# Mutations at the interface of a minibinder with a DUF2147 protein

The starting design was a 66-residue minibinder that set two helices against a DUF2147 domain-containing protein from Pseudomonadota.

Target sequence, possibly a single domain of the protein: MSFKRTAPIIVAALALPATAQAAHPIAGRWATIEGKAIVAIAPCGKAMCGRIERIVKPTPGRPQNDYKNPDPALRSRPLVGLPLLSGFEDAGSQWKGKIYDPESGKSYASKVSRNEDGTLKVQGCISIFCKTQIWTPVR

Starting binder sequence: QSFPEKLMEDLIDGYEDTLEAYLAAKKHTGNEEALEEAFKKILGEVLEEKIKEREAKHKAELAAAQ

Backbone model:
């Protein structure tokens, strides 16, 4: 009657490497959905931030300022130069930060990552529920 | 524009925003029961936050009026 297992697990299998994989760089110029705007993503201190660089397809009749912002003092800010992406930090497989939507005046938790084809996956989330946009690189 | 009317607008906005995000997430999951449970929990949290935010704004408005 066999009573004991004698197959010790090798301690080397317990030496899990801490995978310090850095997320792919997201700096650059990006065309938003339908090419409506160009967003420039660049370092801002220890984080990455994104601002509207140019409005390519302005919405007819829309004021060219941040008029839906909940803070009245910020509503006169022009769209060009407006902060959209803020506080993005490298989270291993993706960047995490905040995204501001000037069409609603709302901010969301955001995840951003570089796709293998060079496009940018941009998500705005309420908890685990995320909406996704794909932004394309601009030279 | 009374406090209850402003609160109703905030709650409707929170519900619509949460539903839109849920529907976007639903496109990519096969476990609908788990997603519906998450929706109920998350919506409750969103609406509770909307109430707290509107209450704080109302309190600040009353204080500013003295």
């Amino acid at each position: 009657m066999s009573f004991k297992r004698t197959a010790p697990i090798i301690v080397a299998a317990l030496a899990l490497p801490a995978t310090a994989q850095a997320a792919h760089p997201i700096a650059g110029r990006w065309a938003t959905i339908e090419g409506k705007a160009i967003v420039a993503i660049a370092p801002c201190g220890k984080a990455m931030c994104g601002r509207i660089e140019r409005i390519v397809k302005p919405t007819p009749g829309r004021p060219q300022n941040d008029y839906k912002n909940p803070d009245p003092a910020l509503r006169s800010r022009p769209l060009v130069g407006l902060p959209l992406l803020s506080g993005f930090e490298d989270a291993g497989s993706q960047w995490k930060g905040k995204i501001y939507d000037p069409e609603s005046g709302k901010s969301y938790a955001s995840k951003v990552s570089r796709n293998e084809d060079g496009t940018l996956k941009v998500q705005g989330c309420i908890s685990i529920f995320c909406k996704t946009q794909i932004w394309t690189p601009v030279r | 524009q009374s406090f209850p009317e402003k609160l109703m607008e905030d709650l409707i906005d929170g519900y619509e925003d949460t539903l839109e995000a849920y529907l976007a997430a639903k496109k990519h999951t096969g476990n609908e029961e788990a997603l519906e449970e998450a929706f109920k929990k998350i919506l409750g949290e969103v609406l509770e936050e909307k109430i707290k935010e509107r209450e704080a704004k109302h309190k600040a408005e009353l204080a500013a009026a003295q």

The site comprised target strand residues and a short loop at Ser127 and Ile128. Target Phe129 was surrounded by Ala21, Tyr22 and Ala25 from the binder's first helix and Leu35, Ala38, Phe39 and Ile42 from its second. Along the first helix, Asp13 and Asp17 formed salt bridges with target Lys106, and Glu20 with target Lys131. All structures and binding outcomes described here were computational estimates, and none was measured.

## A25S

With A25S, predicted affinity fell sharply, and the starting design remained the running best. Binder Ala25 had rested against target Phe129, but the serine variant could not be placed reliably. A hydroxyl may have been costly to bury in these surroundings, although the contacts did not establish this.

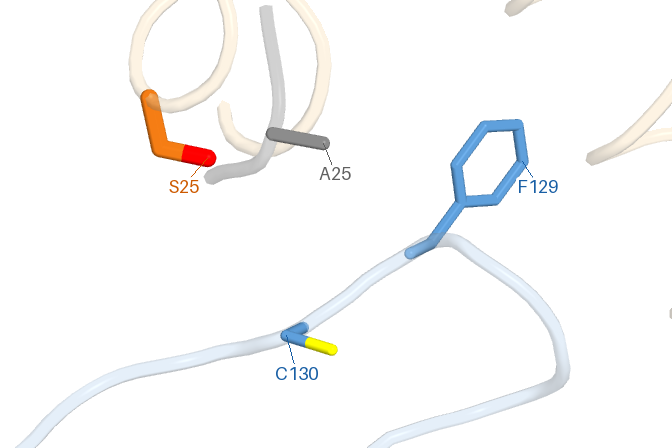
A25S laid onto the earlier pose, with the old side chain in gray, the new one in orange and target Phe129 and Cys130 in blue. Throughout, dashed lines are the polar contacts of just the one model drawn; only those that persist from model to model count as bonds in the text.

## A24V+A38I+I42M

The A24V+A38I+I42M design was much less likely to bind, by the model, and was dropped. Binder Ala24 had touched target Lys131, Ala38 had met Phe129, and Ile42 had covered Ser127 through Phe129. No dependable arrangement emerged. Branched replacements for the alanines may have crowded the interface, but no mutation was isolated.

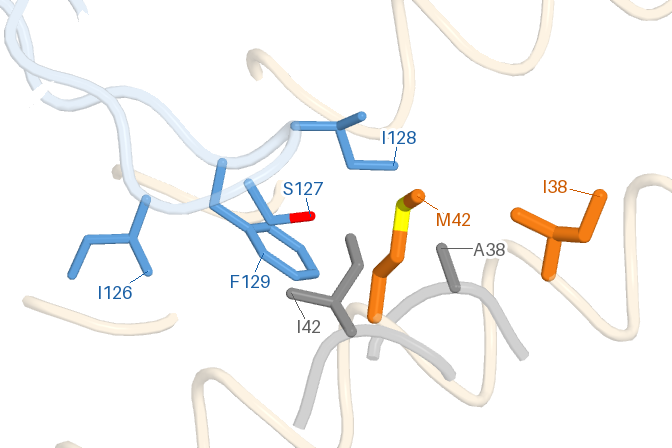
I42M and A38I beside target Ile126, Ser127, Ile128 and Phe129.

## Y22H+A25T+A38Q

Y22H+A25T+A38Q was predicted to impair binding severely and was not kept. All three original side chains had bordered target Phe129, and the variant's position was uncertain. Together, the more polar replacements plausibly made a poorer enclosure for a phenyl ring.

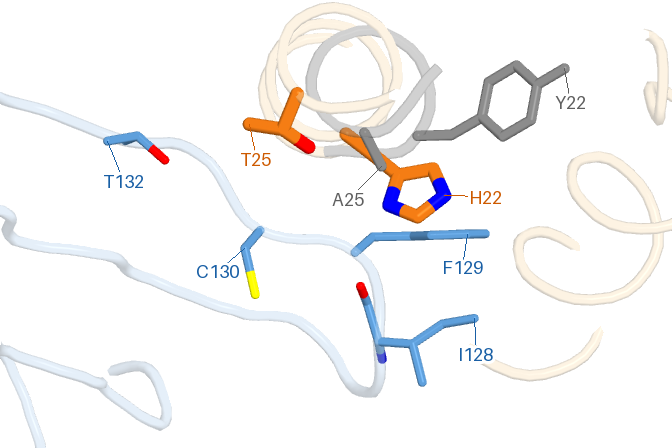
A25T and Y22H on the earlier pose, near target Ile128, Phe129, Cys130 and Thr132.

## L35M

With L35M, predicted affinity increased, and this design became the running best. On the binder's second helix, methionine lay against target Phe129 just as leucine had. The unchanged partner left the gain unexplained, though a flexible, unbranched side chain may have fitted the ring more closely.

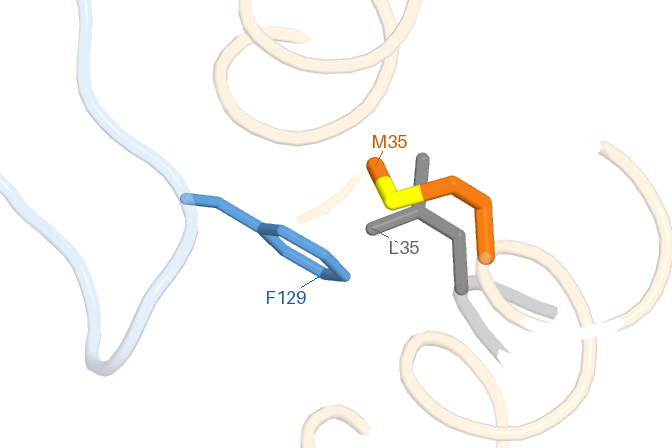
L35M next to target Phe129.

## D13E+D17L+I42V

Added to L35M, D13E+D17L+I42V caused a large decrease in predicted affinity and was discarded. Binder Glu13 preserved the salt bridge to target Lys106. Leu17 merely touched that lysine, giving up the aspartate's salt bridge, its hydrogen bond to target Tyr108 and its packing against Tyr108 and Ile126. Binder Val42 no longer reached target Ile128. The losses at position 17 offered the likeliest explanation, though they were not tested separately.

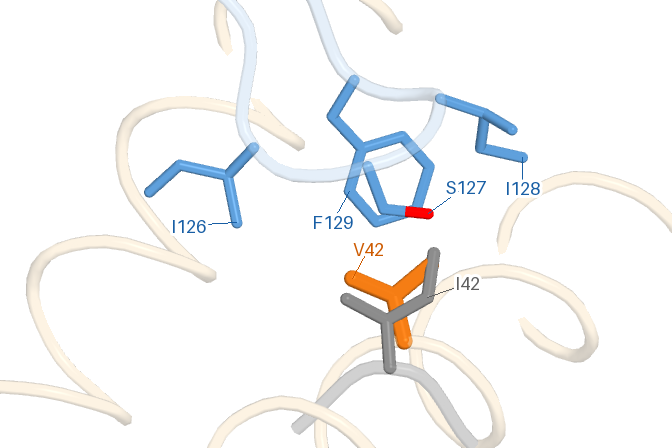
I42V alongside target Ile126, Ser127, Ile128 and Phe129.

## I42A

The I42A design was predicted to bind far more weakly than the running best, which stayed in place. Binder Ile42 had spanned target Ser127, Ile128 and Phe129, whereas the alanine variant had no well-defined placement. A methyl group was probably too short to cover this loop and the adjoining ring.

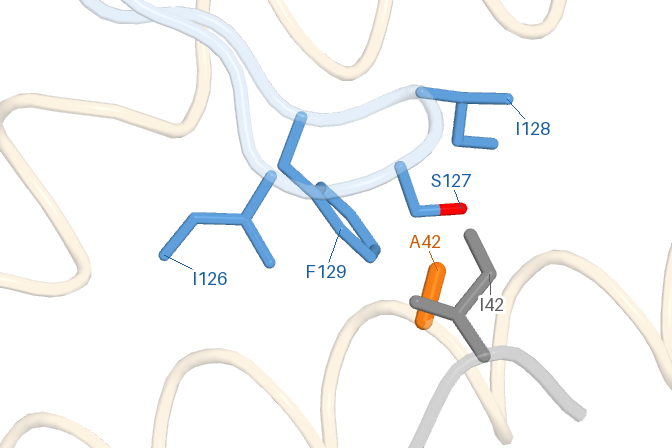
I42A with the target segment from Ile126 to Phe129.

## E32P

Predicted affinity fell steeply with E32P, which was set aside. Glu32, on the binder's second helix, had made no persistent target contact, and the variant complex was uncertain, so contacts did not explain the result. Proline restricts the backbone and might have shifted the helix in this particular design.

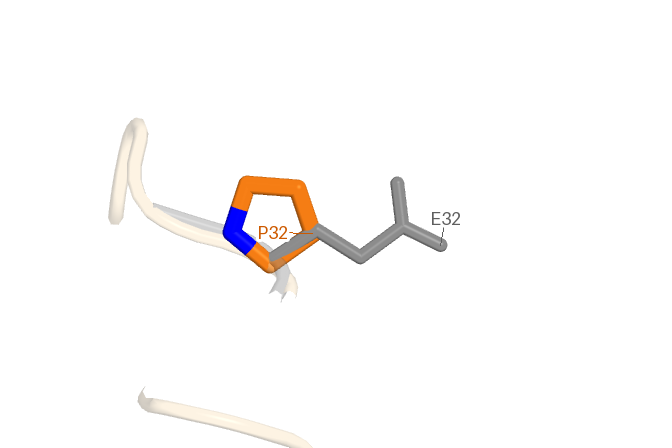
E32P laid onto the earlier pose, with no target residue near enough to draw.

## A24D

A24D made the design less likely to bind, by the model, so alanine was retained. On the first helix, Asp24 kept the contact with target Lys131 and added a hydrogen bond to the backbone of target Thr132, but formed no salt bridge. The cost of stripping water from the carboxylate may have outweighed the new bond.

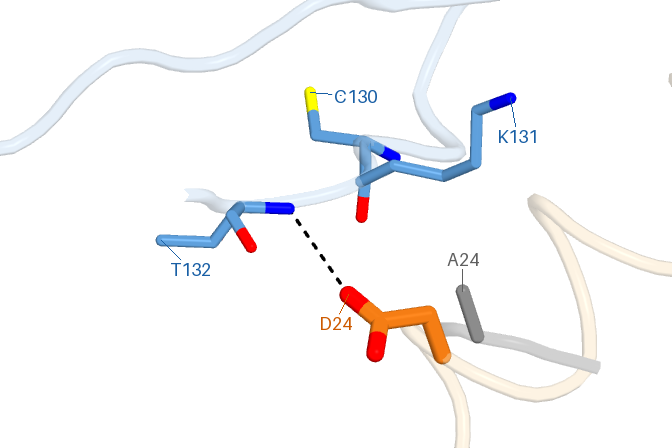
A24D beside target Cys130, Lys131 and Thr132.

## D17A+A21R+F39T

D17A+A21R+F39T was predicted to weaken binding greatly and went no further. In the running best, Asp17 had engaged target Lys106, Tyr108 and Ile126, Ala21 had touched Ile126 and Phe129, and Phe39 had also met Phe129. The variant could not be positioned with confidence. Lost charge pairing, an arginine among nonpolar groups and removal of an aromatic ring could each have contributed.

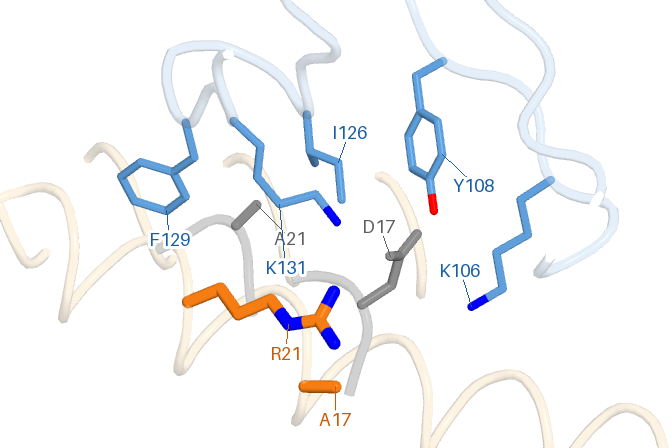
D17A and A21R on the earlier pose, with target Lys106, Tyr108, Ile126, Phe129 and Lys131.

## D13N

With D13N, predicted affinity decreased markedly, and the running best kept its aspartate. Binder Asp13 had paired with target Lys106, and no reliable complex was obtained without it. Because asparagine is similar in size but neutral, the result suggested that the negative charge mattered.

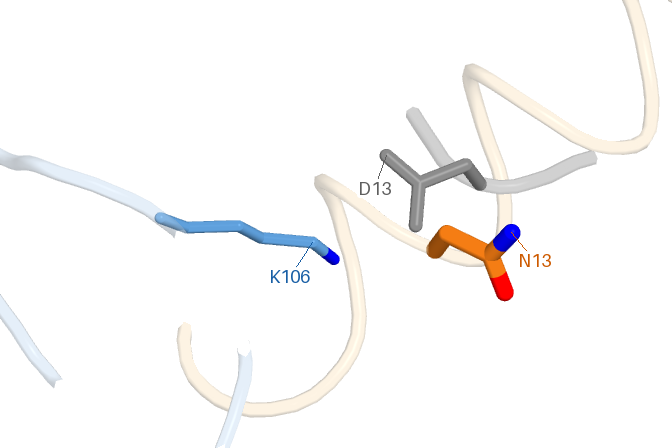
D13N superimposed on the earlier pose beside target Lys106.

## E20T+A25M+F39Y

The E20T+A25M+F39Y design was predicted to bind much more weakly and was rejected. Its placement was unresolved. Threonine could not reproduce the salt bridge from binder Glu20 to target Lys131, while Met25 and Tyr39 added bulk and a hydroxyl, respectively, at positions that had flanked target Phe129. Their effects could not be separated.

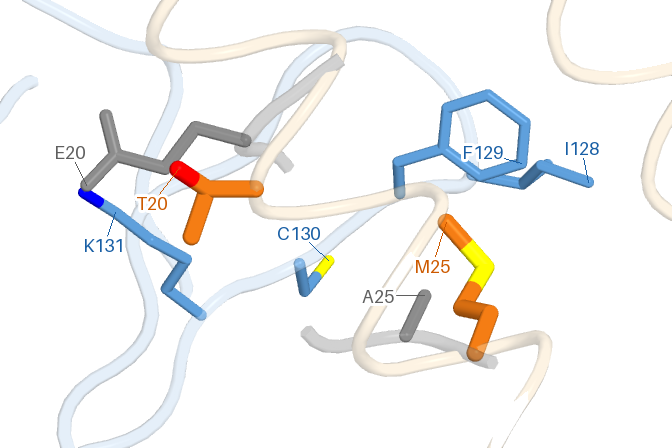
A25M and E20T on the earlier pose, near target Ile128, Phe129, Cys130 and Lys131.

## A25G

A25G lowered predicted affinity substantially, leaving L35M as the only retained mutation. Glycine removed the binder methyl group that had touched target Phe129, and no clear binding geometry remained. Both lost packing and a more flexible first helix were plausible causes.

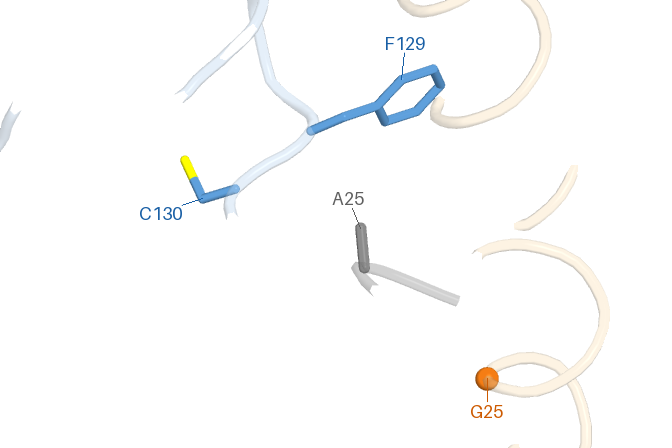
A25G laid onto the earlier pose by target Phe129 and Cys130.

## A21F+A25S+I42V

With A21F+A25S+I42V, predicted affinity rose, and all three mutations joined L35M in the running best. Where binder Ala21 had reached only target Ile126 and Phe129, Phe21 also lay against Tyr108, Gly124, Cys125, Cys130 and Lys131. Binder Ser25 still touched Phe129 and formed a hydrogen bond to the backbone of target Cys130. Val42 kept target Ser127 and Phe129 but lost Ile128.

Broad aromatic packing across the strands could account for the gain, although no design isolated it. A25S alone had been strongly unfavorable in the starting design, which suggested that its effect depended on neighboring side chains, perhaps through how they positioned its hydroxyl.

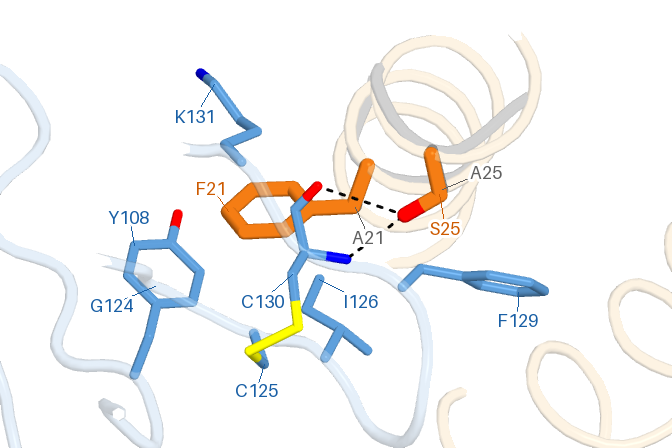
A21F and A25S among target Tyr108, Gly124, Cys125, Ile126, Phe129, Cys130 and Lys131.

## H28N+T29S+E32P

H28N+T29S+E32P left predicted affinity essentially unchanged and was not adopted. These binder positions, in and around the loop between the helices, had no lasting target contact before or after mutation. The earlier penalty for E32P did not recur, possibly because of the accompanying mutations or the altered interface.

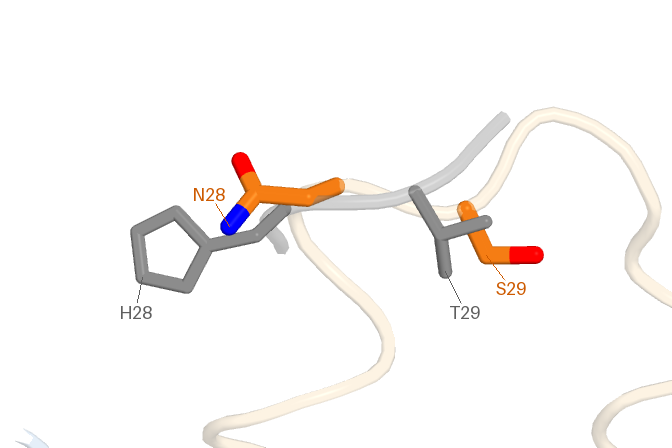
H28N and T29S, with no target residue close enough to show.

## L23E

The L23E design was about as likely to bind as the running best, by the model, and did not replace it. Neither leucine nor glutamate at this first-helix position engaged the target consistently, which probably explained why a new charge was tolerated.

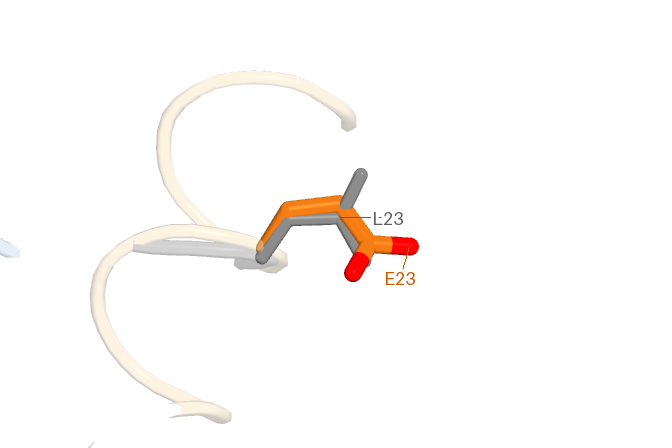
L23E, with no target residue within drawing range.

## E20R+F21Y+Y22W

E20R+F21Y+Y22W was predicted to impair binding heavily and was not carried forward. No trustworthy placement was found. Arginine reversed the binder charge that had paired with target Lys131, tyrosine added a hydroxyl to the closely surrounded Phe21 ring, and tryptophan enlarged a neighbor of target Phe129. Any of these might have been responsible.

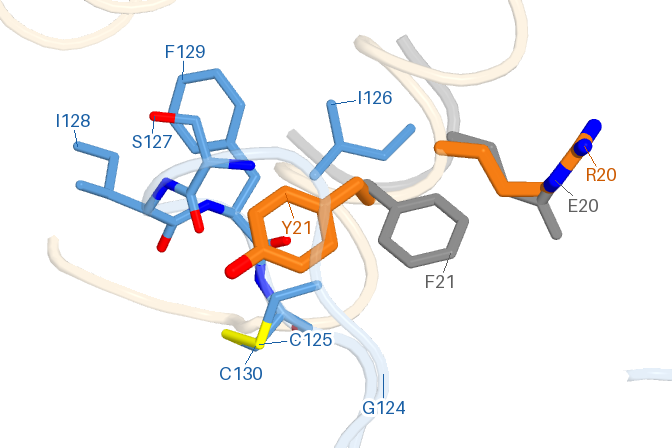
F21Y and E20R on the earlier pose, with the target segment from Gly124 to Cys130.

## F21K

With F21K, predicted affinity fell sharply, and phenylalanine was retained. Binder Phe21 had covered the strand surface around target Tyr108, Ile126 and Phe129, whereas the lysine variant's orientation was uncertain. A flexible, charged chain probably could not replace the flat ring, and it may also have been repelled by target Lys131.

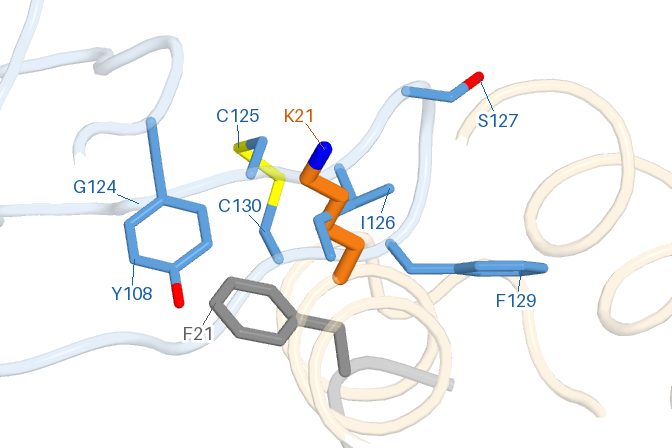
F21K on the earlier pose, near target residues including Tyr108, Cys125, Ile126 and Phe129.

## A21F+A25S+L35M+I42V and the preferences of the site

The best design overall carried A21F+A25S+L35M+I42V. It was predicted to bind far more tightly than the starting design, and its interface was modelled with confidence.

Final binder sequence: QSFPEKLMEDLIDGYEDTLEFYLASKKHTGNEEAMEEAFKKVLGEVLEEKIKEREAKHKAELAAAQ

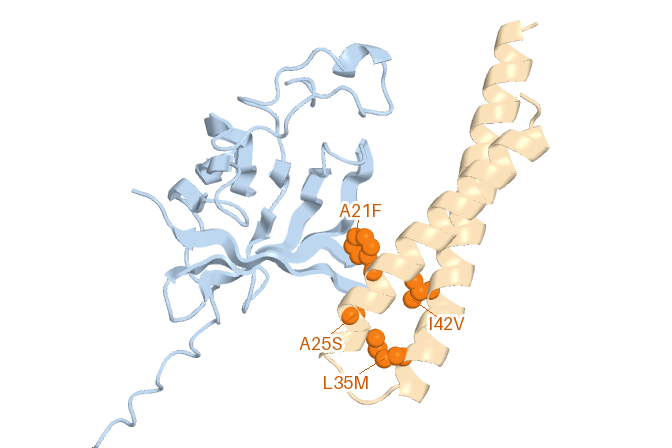
The whole final complex, with the target in pale blue, the binder in pale orange and the A21F, A25S, L35M and I42V side chains as orange spheres.

The predictions favored a largely nonpolar enclosure for target Phe129, built from binder Phe21, Tyr22, Met35, Ala38, Phe39 and Val42. Position 21 suited a phenyl ring lying across the target strands, position 35 preferred methionine to leucine, and position 42 appeared to need a hydrophobic side chain larger than alanine. Small residues served at positions 24 and 25, with Ser25 accepted only in the company of the other retained mutations.

Beside this core, the predictions favored acidic side chains at binder positions 13 and 17 facing target Lys106, with Asp17 also bonding to Tyr108, and at position 20 facing target Lys131. The evidence for charge was most direct at position 13. Single mutations argued against neutralizing Asp13 and against lysine at 21, aspartate at 24, glycine at 25 or alanine at 42, while proline at 32 was a risk that depended on the surrounding sequence.